Designing a minibinder against a DUF2185 domain-containing protein

This site on a DUF2185 domain-containing protein mixes exposed hydrophobic side chains with acidic ones, so a binder must cover a greasy surface while accommodating the charges beside it. Nothing here is assayed: all structures and effects on binding are a model's predictions.

Target sequence: MSNDWAFAEPQTHAVVTLKQITEGEAPILLVFHEKSDGDWLFLDGGPFSVEEASLVPFQTIATLDPSIVELAKLPPGWTAKRSARGEPWQCSPSKELPEA

Starting binder, a helical design of 94 residues: SERRERLRRELRKFVRYLEESPEESKEEAIFLLKMLKVLLRIFGEDDPEFDEYVEKAEEELERLKEEAEDEEEIQEAIREFIEFIRELIRELAR

The two are predicted to dock like this:
Amino acid sequence: MSNDWAFAEPQTHAVVTLKQITEGEAPILLVFHEKSDGDWLFLDGGPFSVEEASLVPFQTIATLDPSIVELAKLPPGWTAKRSARGEPWQCSPSKELPEA
Amino acid sequence: SERRERLRRELRKFVRYLEESPEESKEEAIFLLKMLKVLLRIFGEDDPEFDEYVEKAEEELERLKEEAEDEEEIQEAIREFIEFIRELIRELAR
Repeated sequence: MSNDWAFAEPQTHAVVTLKQITEGEAPILLVFHEKSDGDWLFLDGGPFSVEEASLVPFQTIATLDPSIVELAKLPPGWTAKRSARGEPWQCSPSKELPEA
Repeated sequence: SERRERLRRELRKFVRYLEESPEESKEEAIFLLKMLKVLLRIFGEDDPEFDEYVEKAEEELERLKEEAEDEEEIQEAIREFIEFIRELIRELAR
């Protein structure tokens, strides 16, 4: 079909990002797919201010940077990083803290 | 240094945001805890001391999601969150 949405979540699913990303000021360089609740976070990998955090539809992120479709199979509990837009994603399990 | 001072500035902004938003909903508190956890992961990458701070943030997040049902419980969780952040600010000043 003409709408090939690659992610398990619907296009309208809310995801976390930063205003600098949605405004085109910074690239997406760090992605978390959270284990505890399955949430997605799309970040620029640097420090940020609380007022820069925002929620947007998943489709908004995919429109801004279609390369995130490469992460459609990133499991919950995993992190994807890259050094710059256009570079390959490096995916790994997110660091889990000891429960002790 | 410059990295720790930047973190202290961002943590102070979290405190102001929480203190100036008296209508904080459970959903907004959850969102802010998630963002704090992420910020600590980013800054703590080189510093294993931060593993405990990230773990505590995760515990507060799960407690808020599962246990804070009424307004009083939500506001108490927010006050504990603020205290956690203030302690972290003090630790980073040393």

Every swap is in the binder, and each mutant is made from and compared with the baseline, the best design so far.

Problem. E10, in helix 1, hydrogen-bonds to target S49, and K65, in helix 3, forms a salt bridge with target D37. How is E10D+K65E predicted to fare?

Solution. Far worse, with no reliable bound structure. The shorter aspartate may miss the serine, and the new glutamate may repel the target.

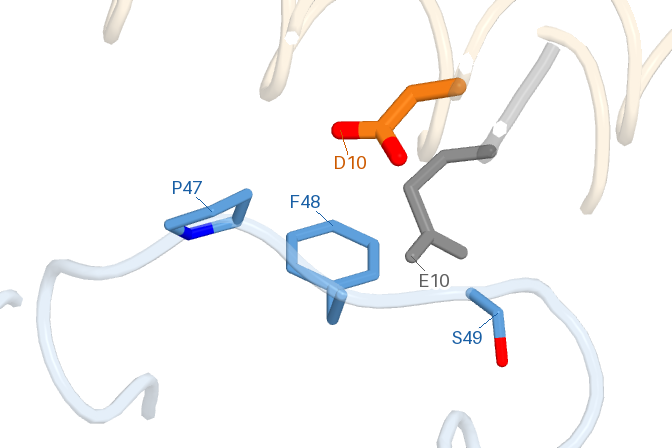
E10D near target P47, F48 and S49, with the old side chain gray, the new one orange and target residues blue. Each close-up shows one of several predicted models, with close polar atoms joined by dashes; the text goes by what most predictions agree on, which may be fewer bonds.

Problem. In helix 2, K34 pairs with target D37 and D39, while L39 rests against target F48. Would K34R+L39H bind any differently?

Solution. Yes, much more weakly in the prediction, which finds no dependable placement. Arginine keeps the charge but changes its geometry, and histidine is more polar than leucine; either could be responsible.

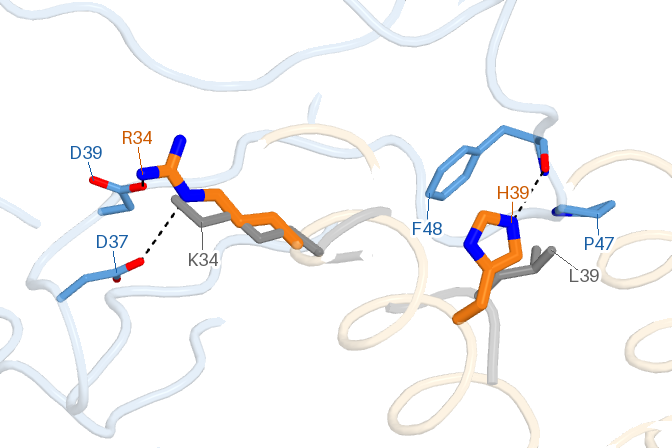
K34R+L39H near target D37, D39, P47 and F48.

Problem. Does K65E alone, replacing a partner of target D37, do anything to predicted binding?

Solution. Yes, it weakens it. Glutamate now sits near target D37, and binder V54 leaves target L97. Repulsion replacing attraction is the likely cause.

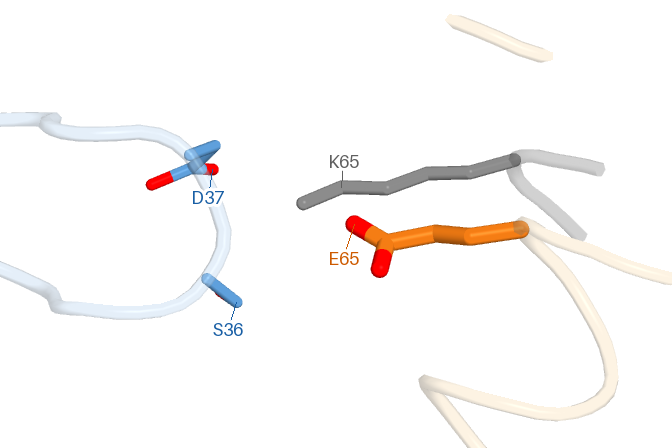
K65E near target S36 and D37.

Problem. E55, in helix 3, only grazes target L97, P98 and E99. How does E55A compare?

Solution. It is predicted to fare better and becomes the baseline. Alanine nestles against target P98, and binder E58 gains a hydrogen bond to target S36, though binder Y17 leaves target V50. A small, uncharged side chain probably lets the target's tail settle closer.

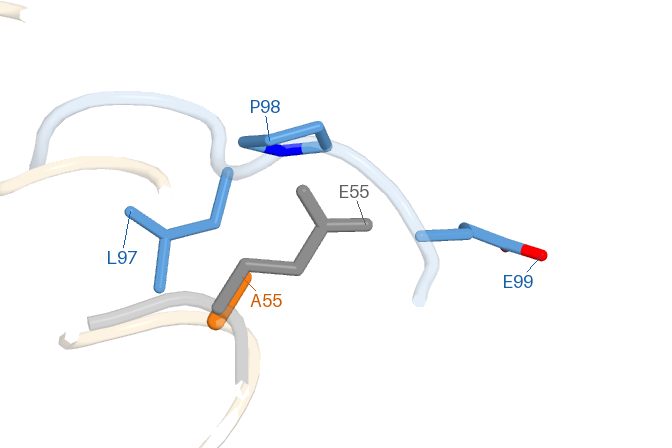
E55A near target L97, P98 and E99.

Problem. E10 bonds to target S49, and F14, also in helix 1, touches target V50. Would E10K+F14I change binding?

Solution. Yes, predicted binding is far weaker, and the complex is uncertain. Lysine cannot accept glutamate's hydrogen bond, but the swaps' effects are not separated.

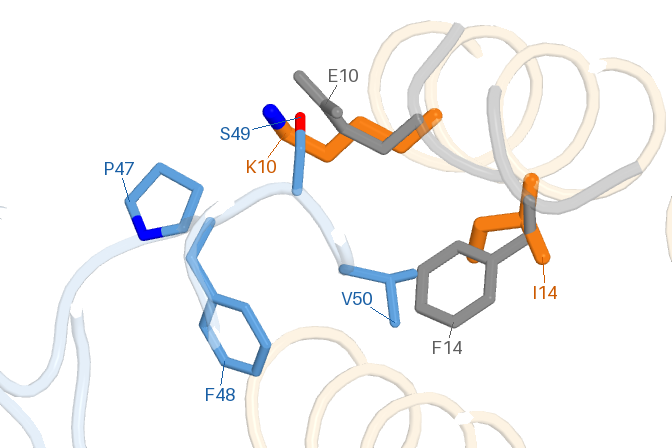
E10K+F14I near target P47, F48, S49 and V50.

Problem. L39 contacts target F48, and E45, in a binder loop, pairs with target K81. Does L39I+E45D affect binding?

Solution. Yes, it greatly weakens predicted binding. Isoleucine still meets target F48, but aspartate hardly reaches target K81, and binder E10 lies less snugly on target S49. The lost salt bridge may contribute, though these changes explain so large a drop poorly.

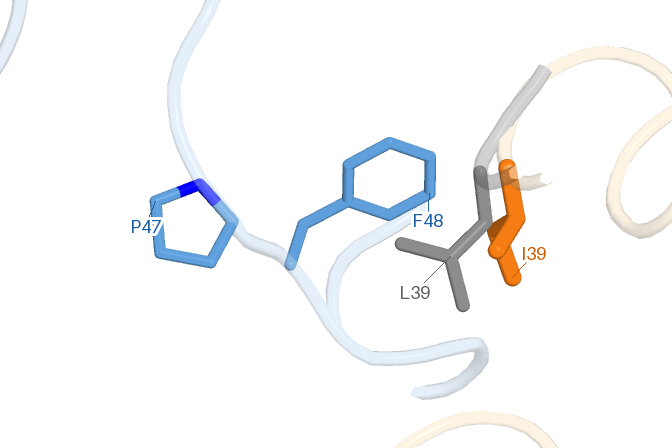
L39I near target P47 and F48.

Problem. E10 bonds to target S49, and K34 to target D37 and D39. How does E10Q+K34L fare?

Solution. Far worse by prediction, with no trustworthy arrangement. Both charges vanish, and leucine plausibly leaves the target's aspartates without a partner.

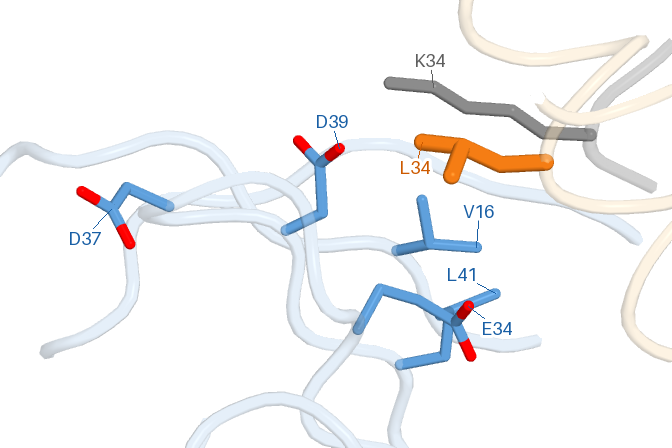
K34L near target V16, E34, D37, D39 and L41.

Problem. F14 touches target V50, and V38, in helix 2, touches target F48. Would F14I+V38A bind differently?

Solution. No, essentially no differently in the model, so the baseline stays. Both smaller residues keep their partners. Binder E10 gains a hydrogen bond to target V50's backbone, while binder K13 loses one to target S49. This tolerance casts suspicion on E10K in the earlier pairing with F14I.

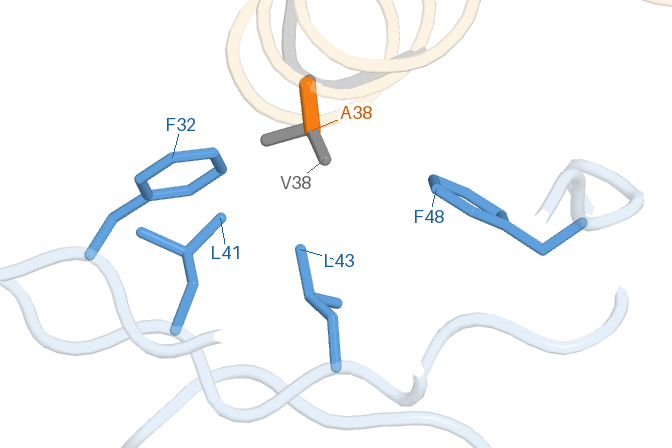
V38A near target F32, L41, L43 and F48.

Problem. Does K34H alone, replacing the lysine that bridges target D37 and D39, do anything to binding?

Solution. Yes, it sharply weakens predicted binding, leaving no credible docking. Histidine is short and mostly neutral. Taken with the arginine and leucine mutants, this suggests a need for lysine's particular reach and charged tip.

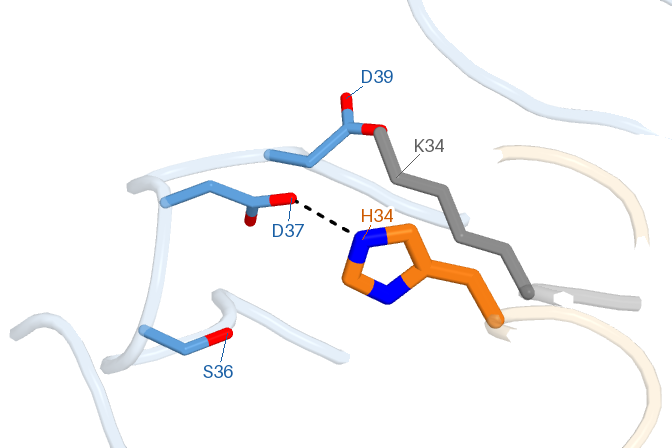
K34H near target S36, D37 and D39.

Problem. E10 bonds to target S49, and L39 lies against target F48. How does E10M+L39Y fare?

Solution. The prediction is far worse. Methionine touches target F48 and S49 without the hydrogen bond, and tyrosine touches target P47 and F48. Binder R6, K13 and I42 lose contacts with that loop, so the added bulk may disturb its seating.

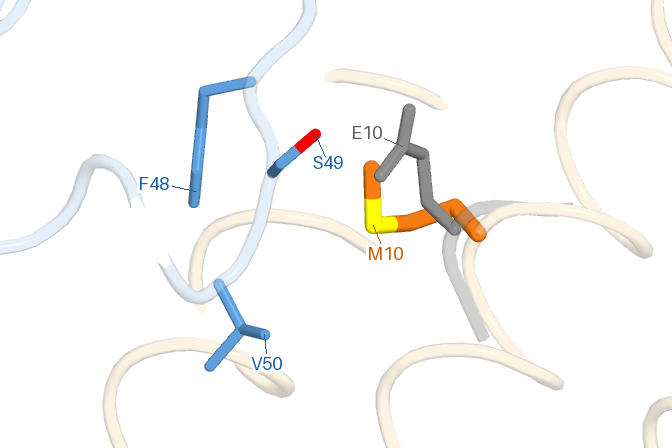
E10M near target F48, S49 and V50.

Problem. E58, in helix 3, hydrogen-bonds to target S36 but sits near the like-charged target E34. Would E58R alter binding?

Solution. Yes, the mutant is expected to bind far more weakly. Arginine merely brushes target S36, P98 and E99, while binder D51 and A55 lose target K95 and P98, respectively. The hydrogen bond and local fit apparently outweigh the repulsion.

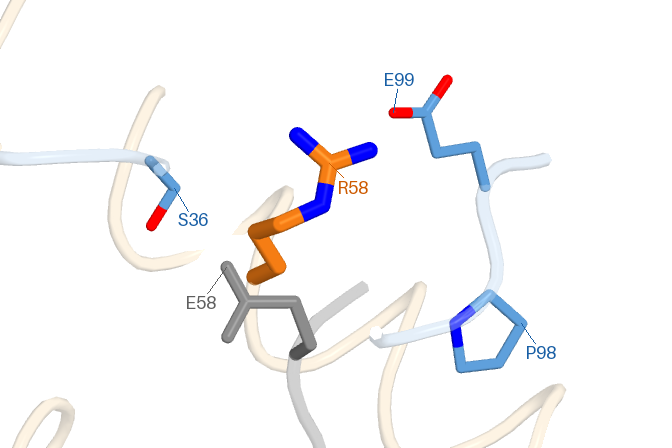
E58R near target S36, P98 and E99.

Problem. E62, further along helix 3, skims target S36. Does E62R do anything to binding?

Solution. Yes, it strengthens predicted binding and is carried forward. Arginine makes no lasting target contact, so contacts do not explain the gain. Longer-range attraction to the acidic site is one possibility.

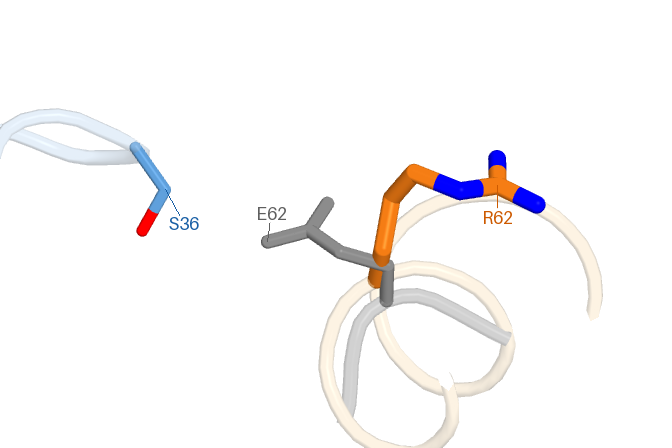
E62R near target S36.

Problem. E27, in helix 2, has no persistent target contact. How does E27A fare?

Solution. About equally in the prediction, and it is not kept. Alanine also stays clear of the target, which probably explains the indifference.

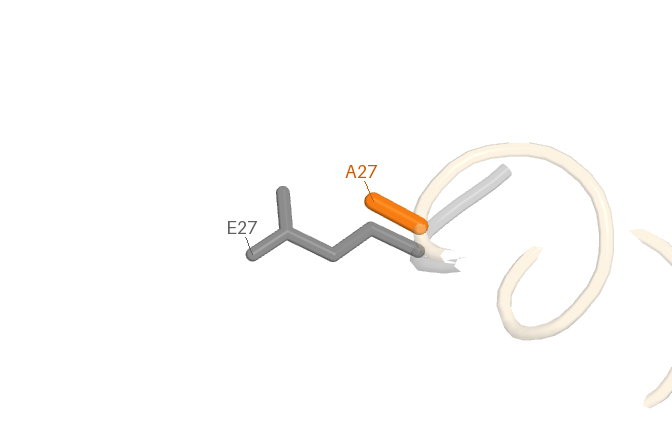
E27A, with no target residue close enough to draw.

Problem. In helix 2, M35 touches target V16, F48 and A53, and V38 touches target F32 and F48. Would M35V+V38A bind differently?

Solution. Yes, more strongly by prediction, and both swaps join the baseline. Valine keeps target F48 and A53, while alanine makes only glancing contacts. Binder R41 gains a hydrogen bond to target T79, and binder E10 one to target V50's backbone. Binder K34 leans on target D39 but gives up target D37. Smaller side chains may seat the helix better, though neither swap is tested alone.

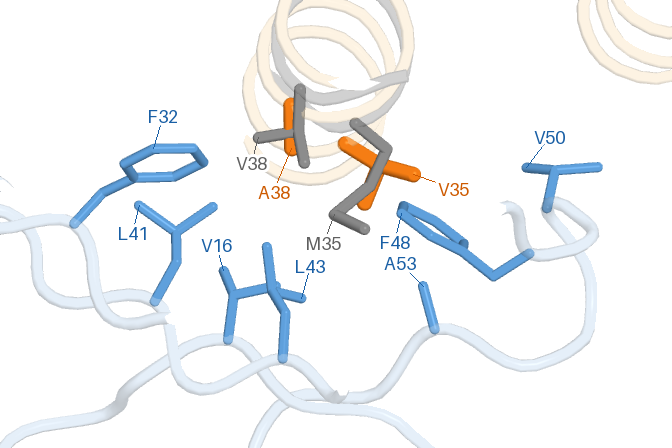
M35V+V38A near target V16, F32, L41, L43, F48, V50 and A53.

Problem. E59, in helix 3, lies against target A100. Does E59K affect binding?

Solution. Not really; it is predicted to be neutral and is not kept. Lysine makes the same contact, which probably depends little on charge.

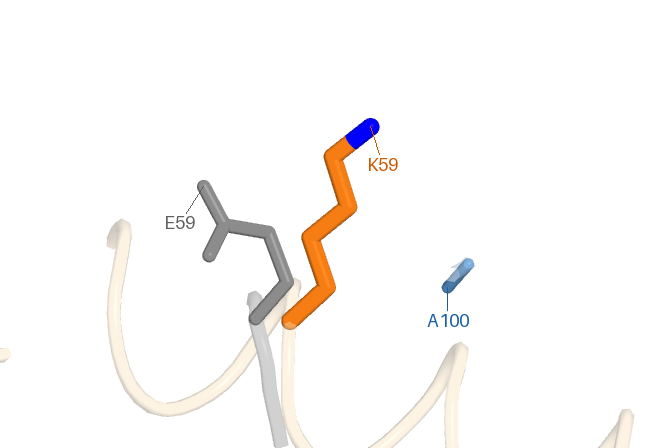
E59K near target A100.

Problem. L39 touches target F48, and I42, also in helix 2, touches target L30 and F48. How does L39Q+I42V fare?

Solution. About equally in the model, so the baseline stands. Glutamine stays against target F48 and hydrogen-bonds to its backbone, while valine contacts target G46 instead. The new bond may offset lost hydrophobic contact.

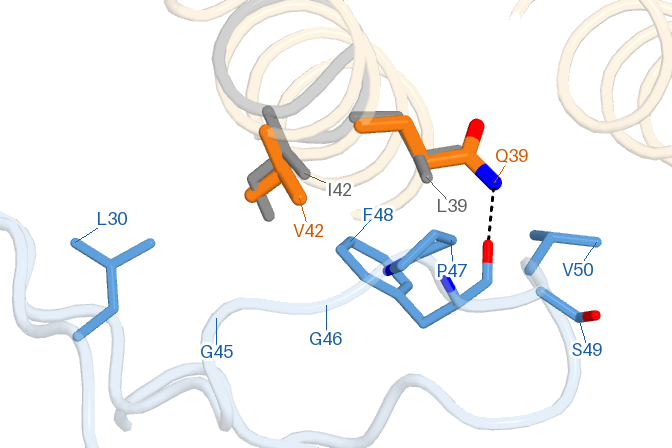
L39Q+I42V near target L30, G46, P47, F48 and V50.

Problem. In helix 2, F31 spans target V16, A53, S54 and L55, while L32 grazes target V50. Would F31V+L32R bind differently?

Solution. Yes, far more weakly in the prediction. Valine retains only target L55, arginine just brushes target A53, and binder R41 loses target T79. Losing the ring's broad coverage is a likely cause, although the new charge may contribute.

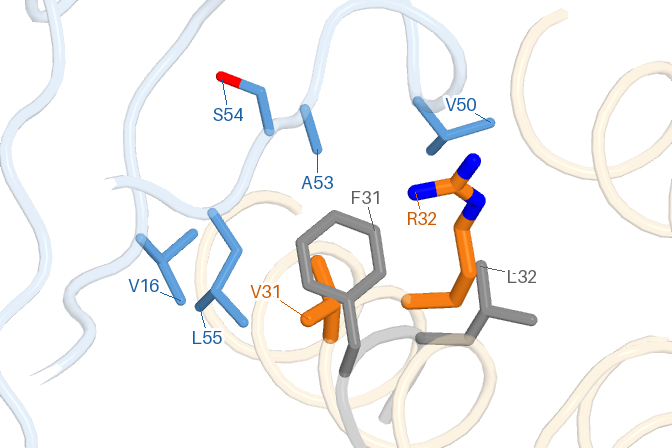
F31V+L32R near target V16, V50, A53, S54 and L55.

Problem. R6, in helix 1, rests on target P47. Does R6H do anything to binding?

Solution. Not really; the predicted effect is neutral, and the swap is not kept. Histidine only skims target P47 and F48, suggesting this edge contact matters little.

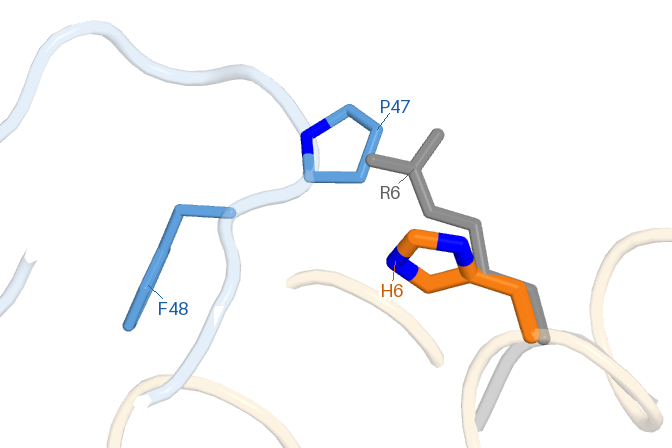
R6H near target P47 and F48.

The best design overall is M35V+V38A+E55A+E62R. It is predicted to bind far better than the starting binder, with a confidently modelled interface.

Final sequence: SERRERLRRELRKFVRYLEESPEESKEEAIFLLKVLKALLRIFGEDDPEFDEYVAKAEEELRRLKEEAEDEEEIQEAIREFIEFIRELIRELAR

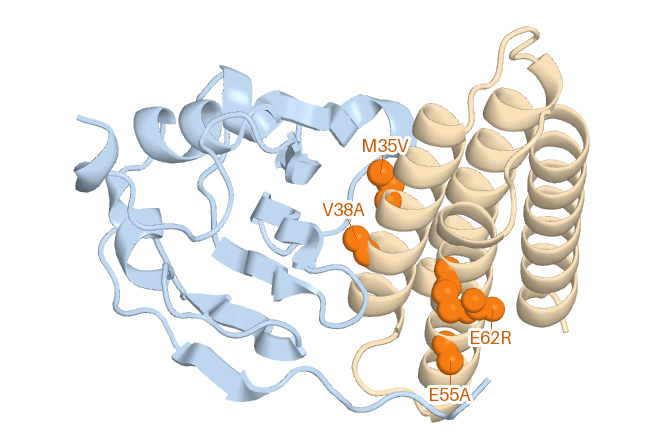
The final complex, with the target pale blue, the binder pale orange and side chains that differ from the start as orange spheres.

The predictions favor hydrophobic cover from helix 2: a broad ring at binder position 31 over target V16 and A53 to L55, compact side chains together at binder 35 and 38, and leucine and isoleucine at binder 39 and 42 around target F48, where glutamine and valine together also serve. Helix 1 adds nonpolar contact with target V50, and alanine at binder 55 suits target P98.

Around these, the predictions favor binder K34 facing target D39, K65 facing target D37, and E58 bonding to target S36, plus arginine at binder 62. Binder K37 and R41 pair with target E34 but are untested. Binder E10 looks worth keeping for target S49, although it is only ever changed alongside another residue. The changes to avoid, by these predictions, are replacing binder K34, reversing the charge at binder 58 or 65, and pairing a smaller residue at binder 31 with arginine at 32.